Designing a nanobody against a Solimonas acyltransferase

The target is an acyltransferase from Solimonas: MVDARDPDAGRTGLTPPATALYGHAEYTQTALKLITRTHLRLCLFSPELDRRVWGHPGLVELLRAFALRSAHAEIRILVHRPQRIAQASHRLVELARRLPSRIRIREVSEERRSFLEEYVIGDELAVLRKRRHDDAEAQWYDHAPMEARRLRRRFDALWDESLPARELAELRI

The starting nanobody, numbered sequentially rather than by an antibody scheme: QVQLVESGGALVQPGGSLRLSCAASGFTLSDAINRWYRQAPGKEREWVAGMAIDPSLTSYEDSVKGRFTISRDDARNTVYLQMNSLKPEDTAVYYCNVPLDLDYWGQGTQVTVSS

Here is the predicted structure of the unmutated complex.
Amino acid sequence: MVDARDPDAGRTGLTPPATALYGHAEYTQTALKLITRTHLRLCLFSPELDRRVWGHPGLVELLRAFALRSAHAEIRILVHRPQRIAQASHRLVELARRLPSRIRIREVSEERRSFLEEYVIGDELAVLRKRRHDDAEAQWYDHAPMEARRLRRRFDALWDESLPARELAELRI
Amino acid sequence: QVQLVESGGALVQPGGSLRLSCAASGFTLSDAINRWYRQAPGKEREWVAGMAIDPSLTSYEDSVKGRFTISRDDARNTVYLQMNSLKPEDTAVYYCNVPLDLDYWGQGTQVTVSS
Repeated sequence: MVDARDPDAGRTGLTPPATALYGHAEYTQTALKLITRTHLRLCLFSPELDRRVWGHPGLVELLRAFALRSAHAEIRILVHRPQRIAQASHRLVELARRLPSRIRIREVSEERRSFLEEYVIGDELAVLRKRRHDDAEAQWYDHAPMEARRLRRRFDALWDESLPARELAELRI
Repeated sequence: QVQLVESGGALVQPGGSLRLSCAASGFTLSDAINRWYRQAPGKEREWVAGMAIDPSLTSYEDSVKGRFTISRDDARNTVYLQMNSLKPEDTAVYYCNVPLDLDYWGQGTQVTVSS
């Protein structure tokens, strides 16, 4: 049986302590930092895709620049209820419609809507997370390959079983 | 050395207003996140408001949103908390906080809202 205290987690050079963040302002500023440092893949699990953060104009512009700078750059987003997100305009959703091969949004199954966390993973190195997506407190891991890899495996498993968020893909003329 | 000094706490009636000040020395406030916390008797200290390094990015705990405003005067190296429509439940010691290499705290200033 694998001990919950992984021996590698206790070794020199392992995950530094998380930085506590409070409120959407600090969270948004840190998300900007994470995006700036990401080179290949950004993975976002965000149940409600909170507009105050993920609809912030400066953040969306950084995501656009990231998605366009490299042929290999990609953004994957998992949400709970795209129908609820589609009820109002959302700058990131609009960007994803213009860059559908680079920014992909999928809807988790109804069973997986019990996963209330939020997290962002940059290149399997940096992690920004909330234990619940509606919490004021968040945790920033500036360089945490073990934590990033753990969350990336969880994200990829959910991604592979999830369907395209069709309500968010429709253009409005 | 980093120092934070709060002032402006007072006894006020419900519906009143106060402005708290936090003067910083030993570093420049605009280079760091600026936060306000409060601690009511018998309760844990709770986050109230924050300003990111980008001063246009501010956020508030739900119970104070719309009533409290965080702001900063860079020339005075001072962060403020404007508190309007004060309620008895806002009674607490208010602390400013700056997270650098360690969390730095002021000594706190008492706000009492009572008729």

Every structure and every effect on binding described here is a computer prediction, not a measurement.

Would R35->Y + S59->M count as an affinity-maturing change to this binder? No, predicted affinity erodes badly. In the starting design, R35 in CDR1 forms a salt bridge with target E26, hydrogen bonds to the backbone of target A20 and lies against target Y22. S59 in CDR2 rests on target G23, H24 and A25. The mutant has no reliable bound pose. Losing arginine's charge is a plausible cause, but the longer methionine may also matter.

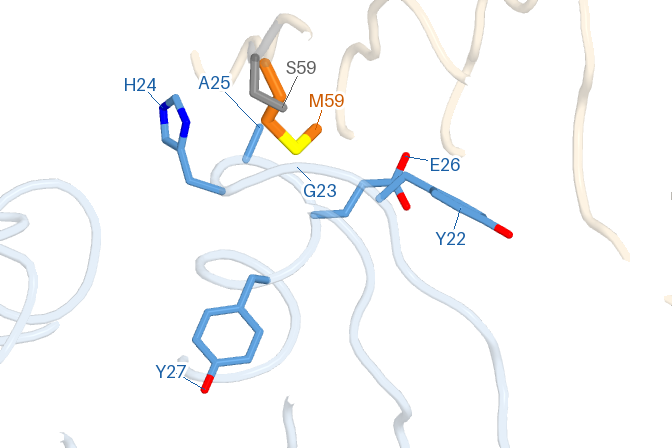
S59->M overlaid on the earlier pose near target Y22 through Y27, with the old side chain gray, the new one orange and target residues blue. The close-ups each come from a single predicted structure, whose polar contacts are dashed; only those that persist from model to model count as bonds in the text.

Is L29->F + A52->G worse at binding than the incumbent, our best design so far? Yes, it is predicted to be far worse. Binder L29 has no steady contact with the target, while binder A52 leans on target Q29. Glycine removes that methyl group and makes the backbone more flexible, which could unsettle CDR2. The mutant cannot be placed with confidence, however, and this pair alone cannot assign the blame.

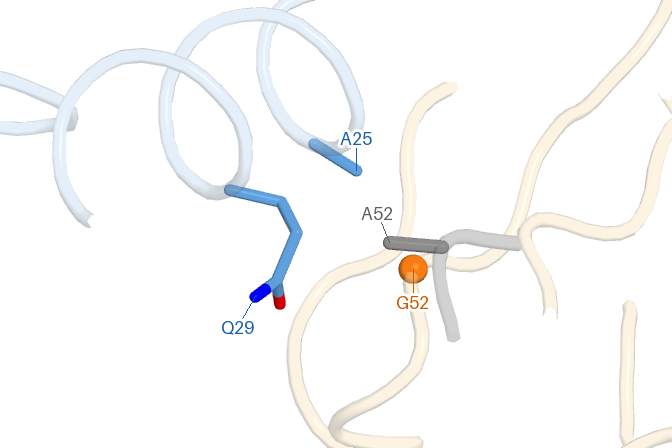
A52->G beside target A25 and Q29.

What affinity change should we expect from R35->F alone? A large decrease, with no convincing pose. Phenylalanine could in principle stack against target Y22, but it can neither pair with target E26 nor donate a hydrogen bond to the backbone of target A20. Arginine's polar interactions seem to be what the ring cannot replace.

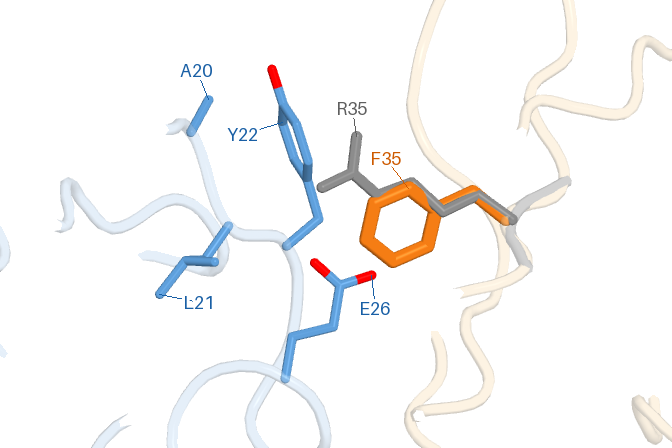
R35->F overlaid on the earlier pose, with target A20, L21, Y22 and E26.

Does L57->I raise, lower or preserve binding? It lowers predicted binding sharply. L57 in the binder's CDR2 sits against A25 and Q29 on a target helix, and the isoleucine mutant finds no dependable fit. The two side chains are the same size, but isoleucine branches closer to the backbone, so shape probably matters here as well as hydrophobicity.

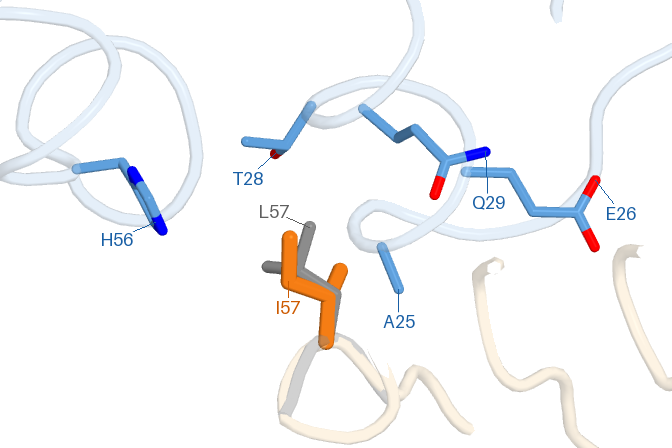
L57->I overlaid on the earlier pose, with target A25, E26, T28, Q29 and H56.

Would I53->L + S59->Y mature affinity? No, computed affinity falls a long way. Binder I53 touches target Q29 and hydrogen bonds to it through its own backbone, which leucine could also do in principle. Tyrosine may be too bulky for serine's place against target G23, H24 and A25. With paired edits and no trustworthy pose, that remains a guess.

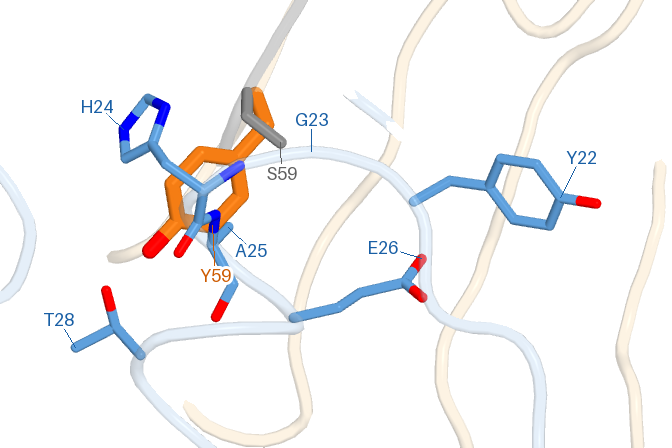
S59->Y overlaid on the earlier pose, with target Y22 through E26 and T28.

Is the L102->K mutant worse at binding than the incumbent, still the starting design? No, it is predicted to be better. This CDR3 position makes no steady target contact as either leucine or lysine, so the contacts do not explain the gain. The mutant becomes the incumbent, and K102 is carried forward.

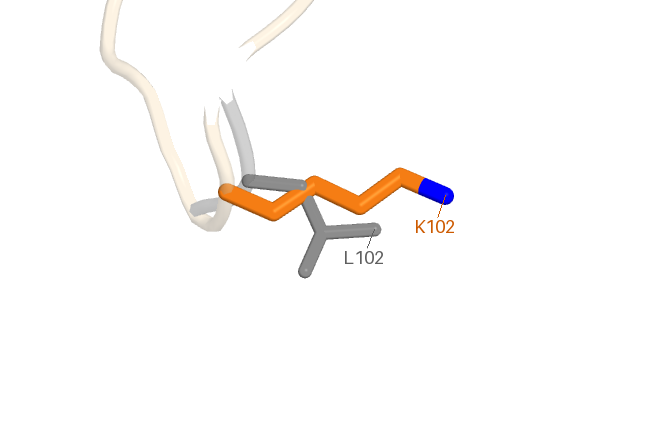
L102->K, with no target residue near enough to be drawn.

What is the expected affinity change for R35->L? A steep decrease, and the binder's position becomes uncertain. Leucine mimics some of arginine's hydrocarbon stem but lacks the charged tip for bonding to target E26 and A20. As with phenylalanine, a nonpolar surface appears to be insufficient.

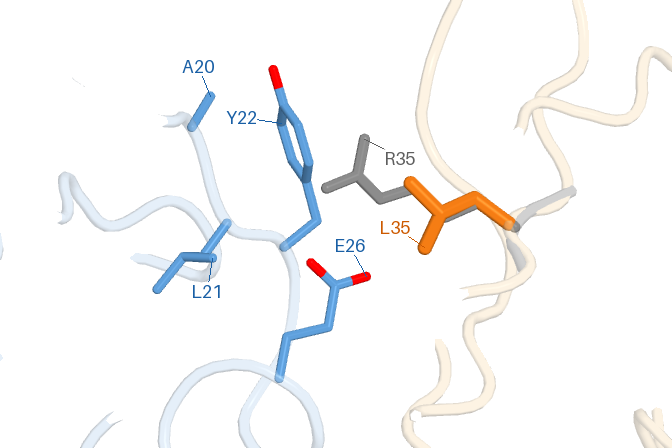
R35->L overlaid on the earlier pose, with target A20, L21, Y22 and E26.

Does I33->T + A52->V raise binding, lower it or leave it alone? It raises predicted binding. In CDR1, threonine lies against target E26 as isoleucine did, offering a more polar neighbor to the acid. In CDR2, alanine reached only target Q29, whereas valine also meets target A25 and E26, although binder L57 loses its contact with Q29. Fuller coverage of the helix may help, but neither edit is tested alone. Both join the incumbent.

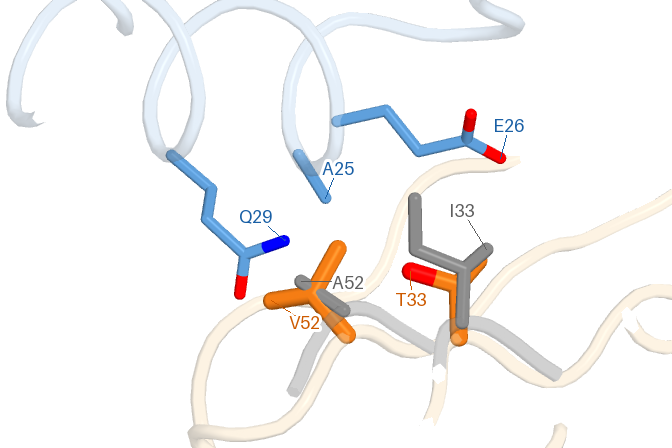
A52->V and I33->T against target A25, E26 and Q29.

Would T28->P + T33->N + D54->T be an affinity-maturing step for the binder? Yes, modelled affinity improves. Binder position 28 has no steady target contact before or after. N33 keeps the contact with target E26 and adds a hydrogen bond to target Q29, a natural partner for another amide. Where D54 only grazed that glutamine in the incumbent, T54 makes a backbone hydrogen bond to it.

The neighbors change too: binder I53 gives up its backbone bond to target Q29, and binder P55 settles against target Q29, L32 and H56. This suggests that CDR2 has reseated itself, though no single edit can take the credit. All three are kept.

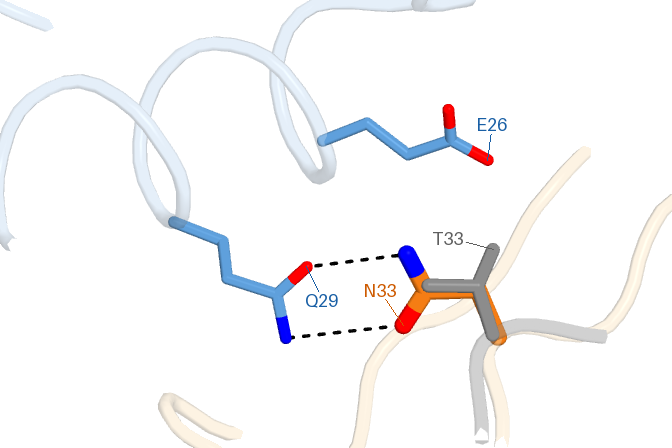
T33->N beside target E26 and Q29.

Is S59->N a worse binder than this new incumbent? Yes, far worse by prediction. Both side chains touch target G23, H24 and A25, but serine by now also hydrogen bonds to the backbone of A25, and asparagine does not. Binder L57 also loses contact with target H56. Serine's short hydroxyl side chain seems to fit where a longer polar group cannot make the same bond.

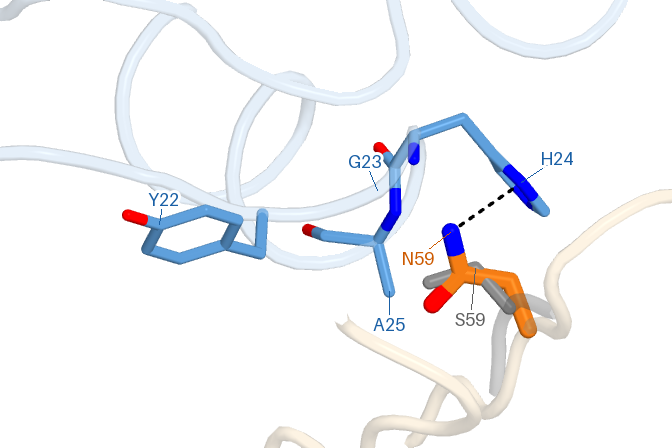
S59->N beside target Y22, G23, H24 and A25.

What should happen to affinity with V52->I + L57->N? A large decrease is predicted. In the incumbent, V52 covers target A25, E26 and Q29, and L57 meets target A25, T28 and H56. The mutant yields no credible pose. Isoleucine might crowd the helix, or polar asparagine might be a poor substitute for leucine's nonpolar surface, and we cannot separate the two.

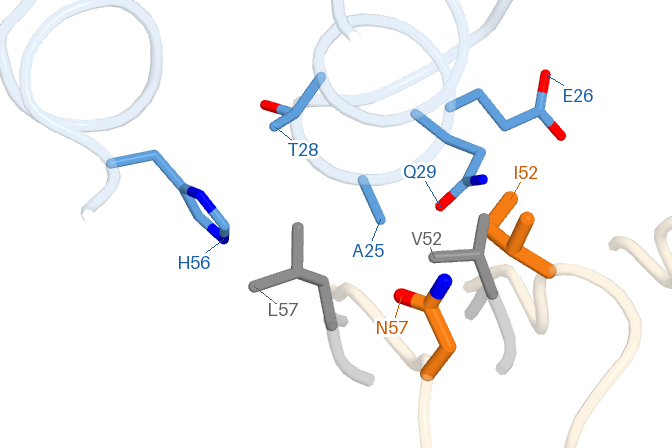
V52->I and L57->N with target A25, E26, T28, Q29 and H56.

Does T58->S raise, lower or preserve binding? It roughly preserves it in the prediction. Binder T58 makes a backbone hydrogen bond to target H24, while serine only brushes target H24 and A25. Neither threonine's methyl group nor that bond appears decisive. With no clear gain, the incumbent keeps T58.

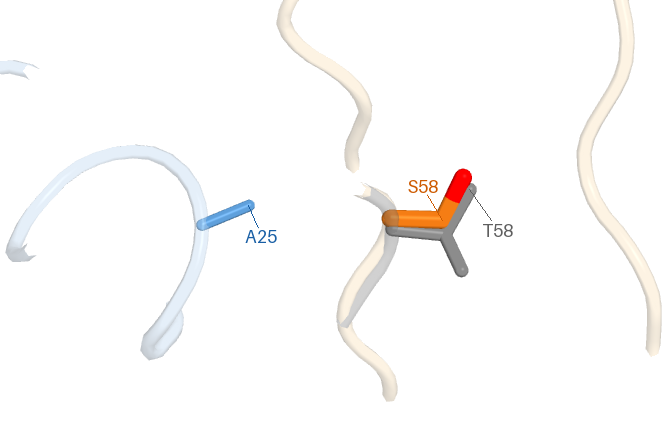
T58->S near target A25.

Would L29->F + I53->V mature affinity? Yes, predicted affinity rises. Binder position 29 has no steady target contact with either side chain, and position 53 goes from none to a faint touch on target Q29, so the contacts explain little. Both edits enter the incumbent. Since F29 is tolerated here, glycine looks the likelier culprit in L29->F + A52->G, although the surrounding sequence has since changed.

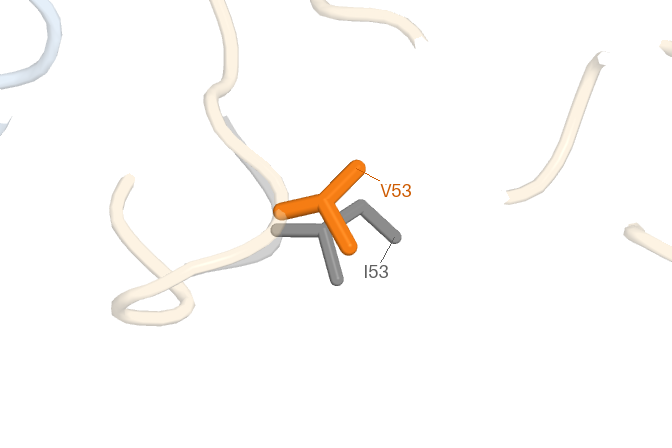
I53->V, with no target residue near enough to be drawn.

Is V53->I + P55->V + S59->D worse at binding than the incumbent? Yes, it is computed to be much worse. Binder position 53 loses its faint touch on target Q29. V55 still meets that glutamine but gives up proline's contacts with target L32 and H56. D59 gains hydrogen bonds to target H24, including its backbone, yet loses both the contact and the backbone bond with target A25. Binder T54 trades its backbone bond to target Q29 for a side-chain one. The new hydrogen bonds apparently fail to repay what is lost, though the share of each edit is unknown.

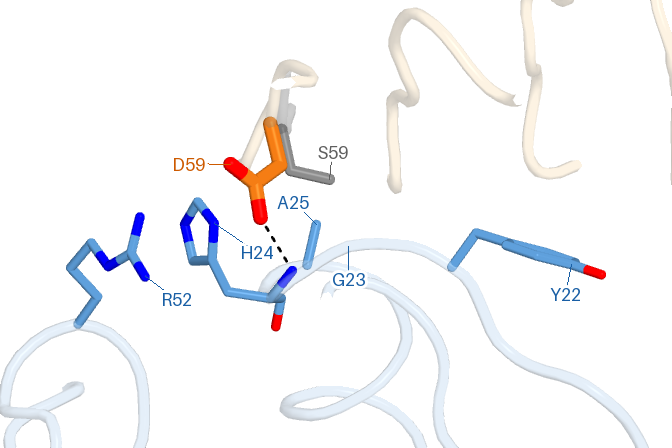
S59->D with target Y22 through A25 and R52.

What affinity change is expected for R35->H + S59->N? A large decrease, with no reliable pose. Histidine is shorter than arginine and mostly uncharged at neutral pH, so it is unlikely to keep the salt bridge to target E26. Asparagine at binder position 59 has already cost the bond to target A25 when tried alone. Either edit could account for the drop, and neither is kept.

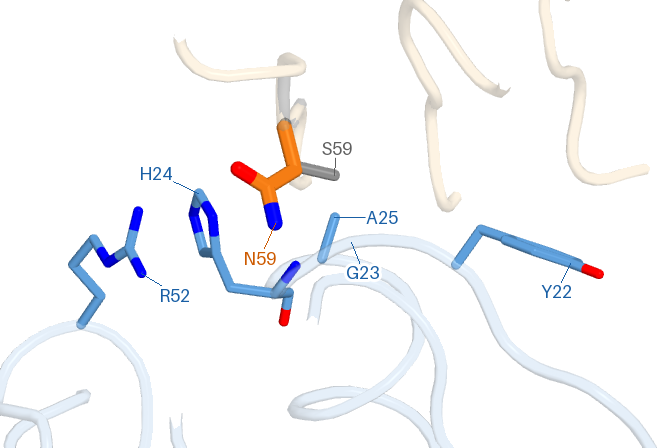
S59->N overlaid on the earlier pose, with target Y22 through A25 and R52.

The best design overall differs from the start by T28->P + L29->F + I33->N + A52->V + I53->V + D54->T + L102->K. It is predicted to bind far better than the starting nanobody, and its interface is modelled with confidence.

Its sequence is: QVQLVESGGALVQPGGSLRLSCAASGFPFSDANNRWYRQAPGKEREWVAGMVVTPSLTSYEDSVKGRFTISRDDARNTVYLQMNSLKPEDTAVYYCNVPLDKDYWGQGTQVTVSS

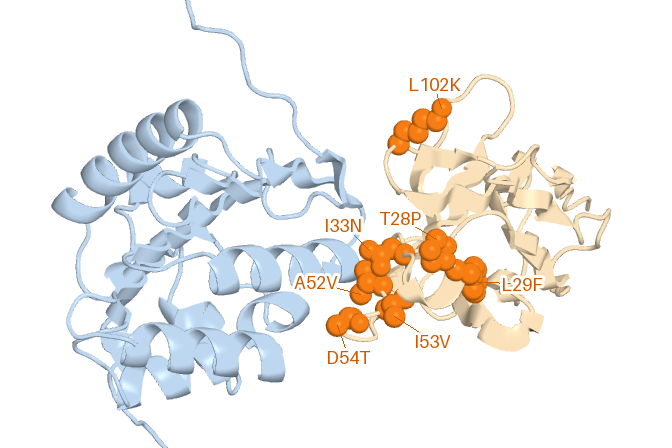
The final complex, with the target pale blue, the binder pale orange and side chains that differ from the start shown as orange spheres.

So what does this target want from a binder? The predictions favor arginine at binder position 35, where one side chain engages target A20, Y22 and E26, and serine at position 59, close against target G23, H24 and A25. Every mutant that replaces either fares far worse. The binder's framework aromatics Y37 and W47 also rest on target Y22, though no edit tests them.

Along the target helix, the favored binder offers nonpolar side chains of particular shapes: V52 against target A25, E26 and Q29, P55 against target Q29, L32 and H56, and L57 against target A25, T28 and H56. Target Q29 also finds hydrogen-bond partners in binder N33 and the backbone of binder T54. Support for V52, N33, T54 and P55 comes from combined edits, so it is less direct. Binder position 58 accepts threonine or serine, and K102 helps predicted binding without a steady contact.

The predictions argue against trading the binder's R35 for an uncharged side chain, enlarging S59, or moving the branch point of L57. More tentatively, they disfavor glycine or isoleucine at binder position 52, valine at 55 and asparagine at 57.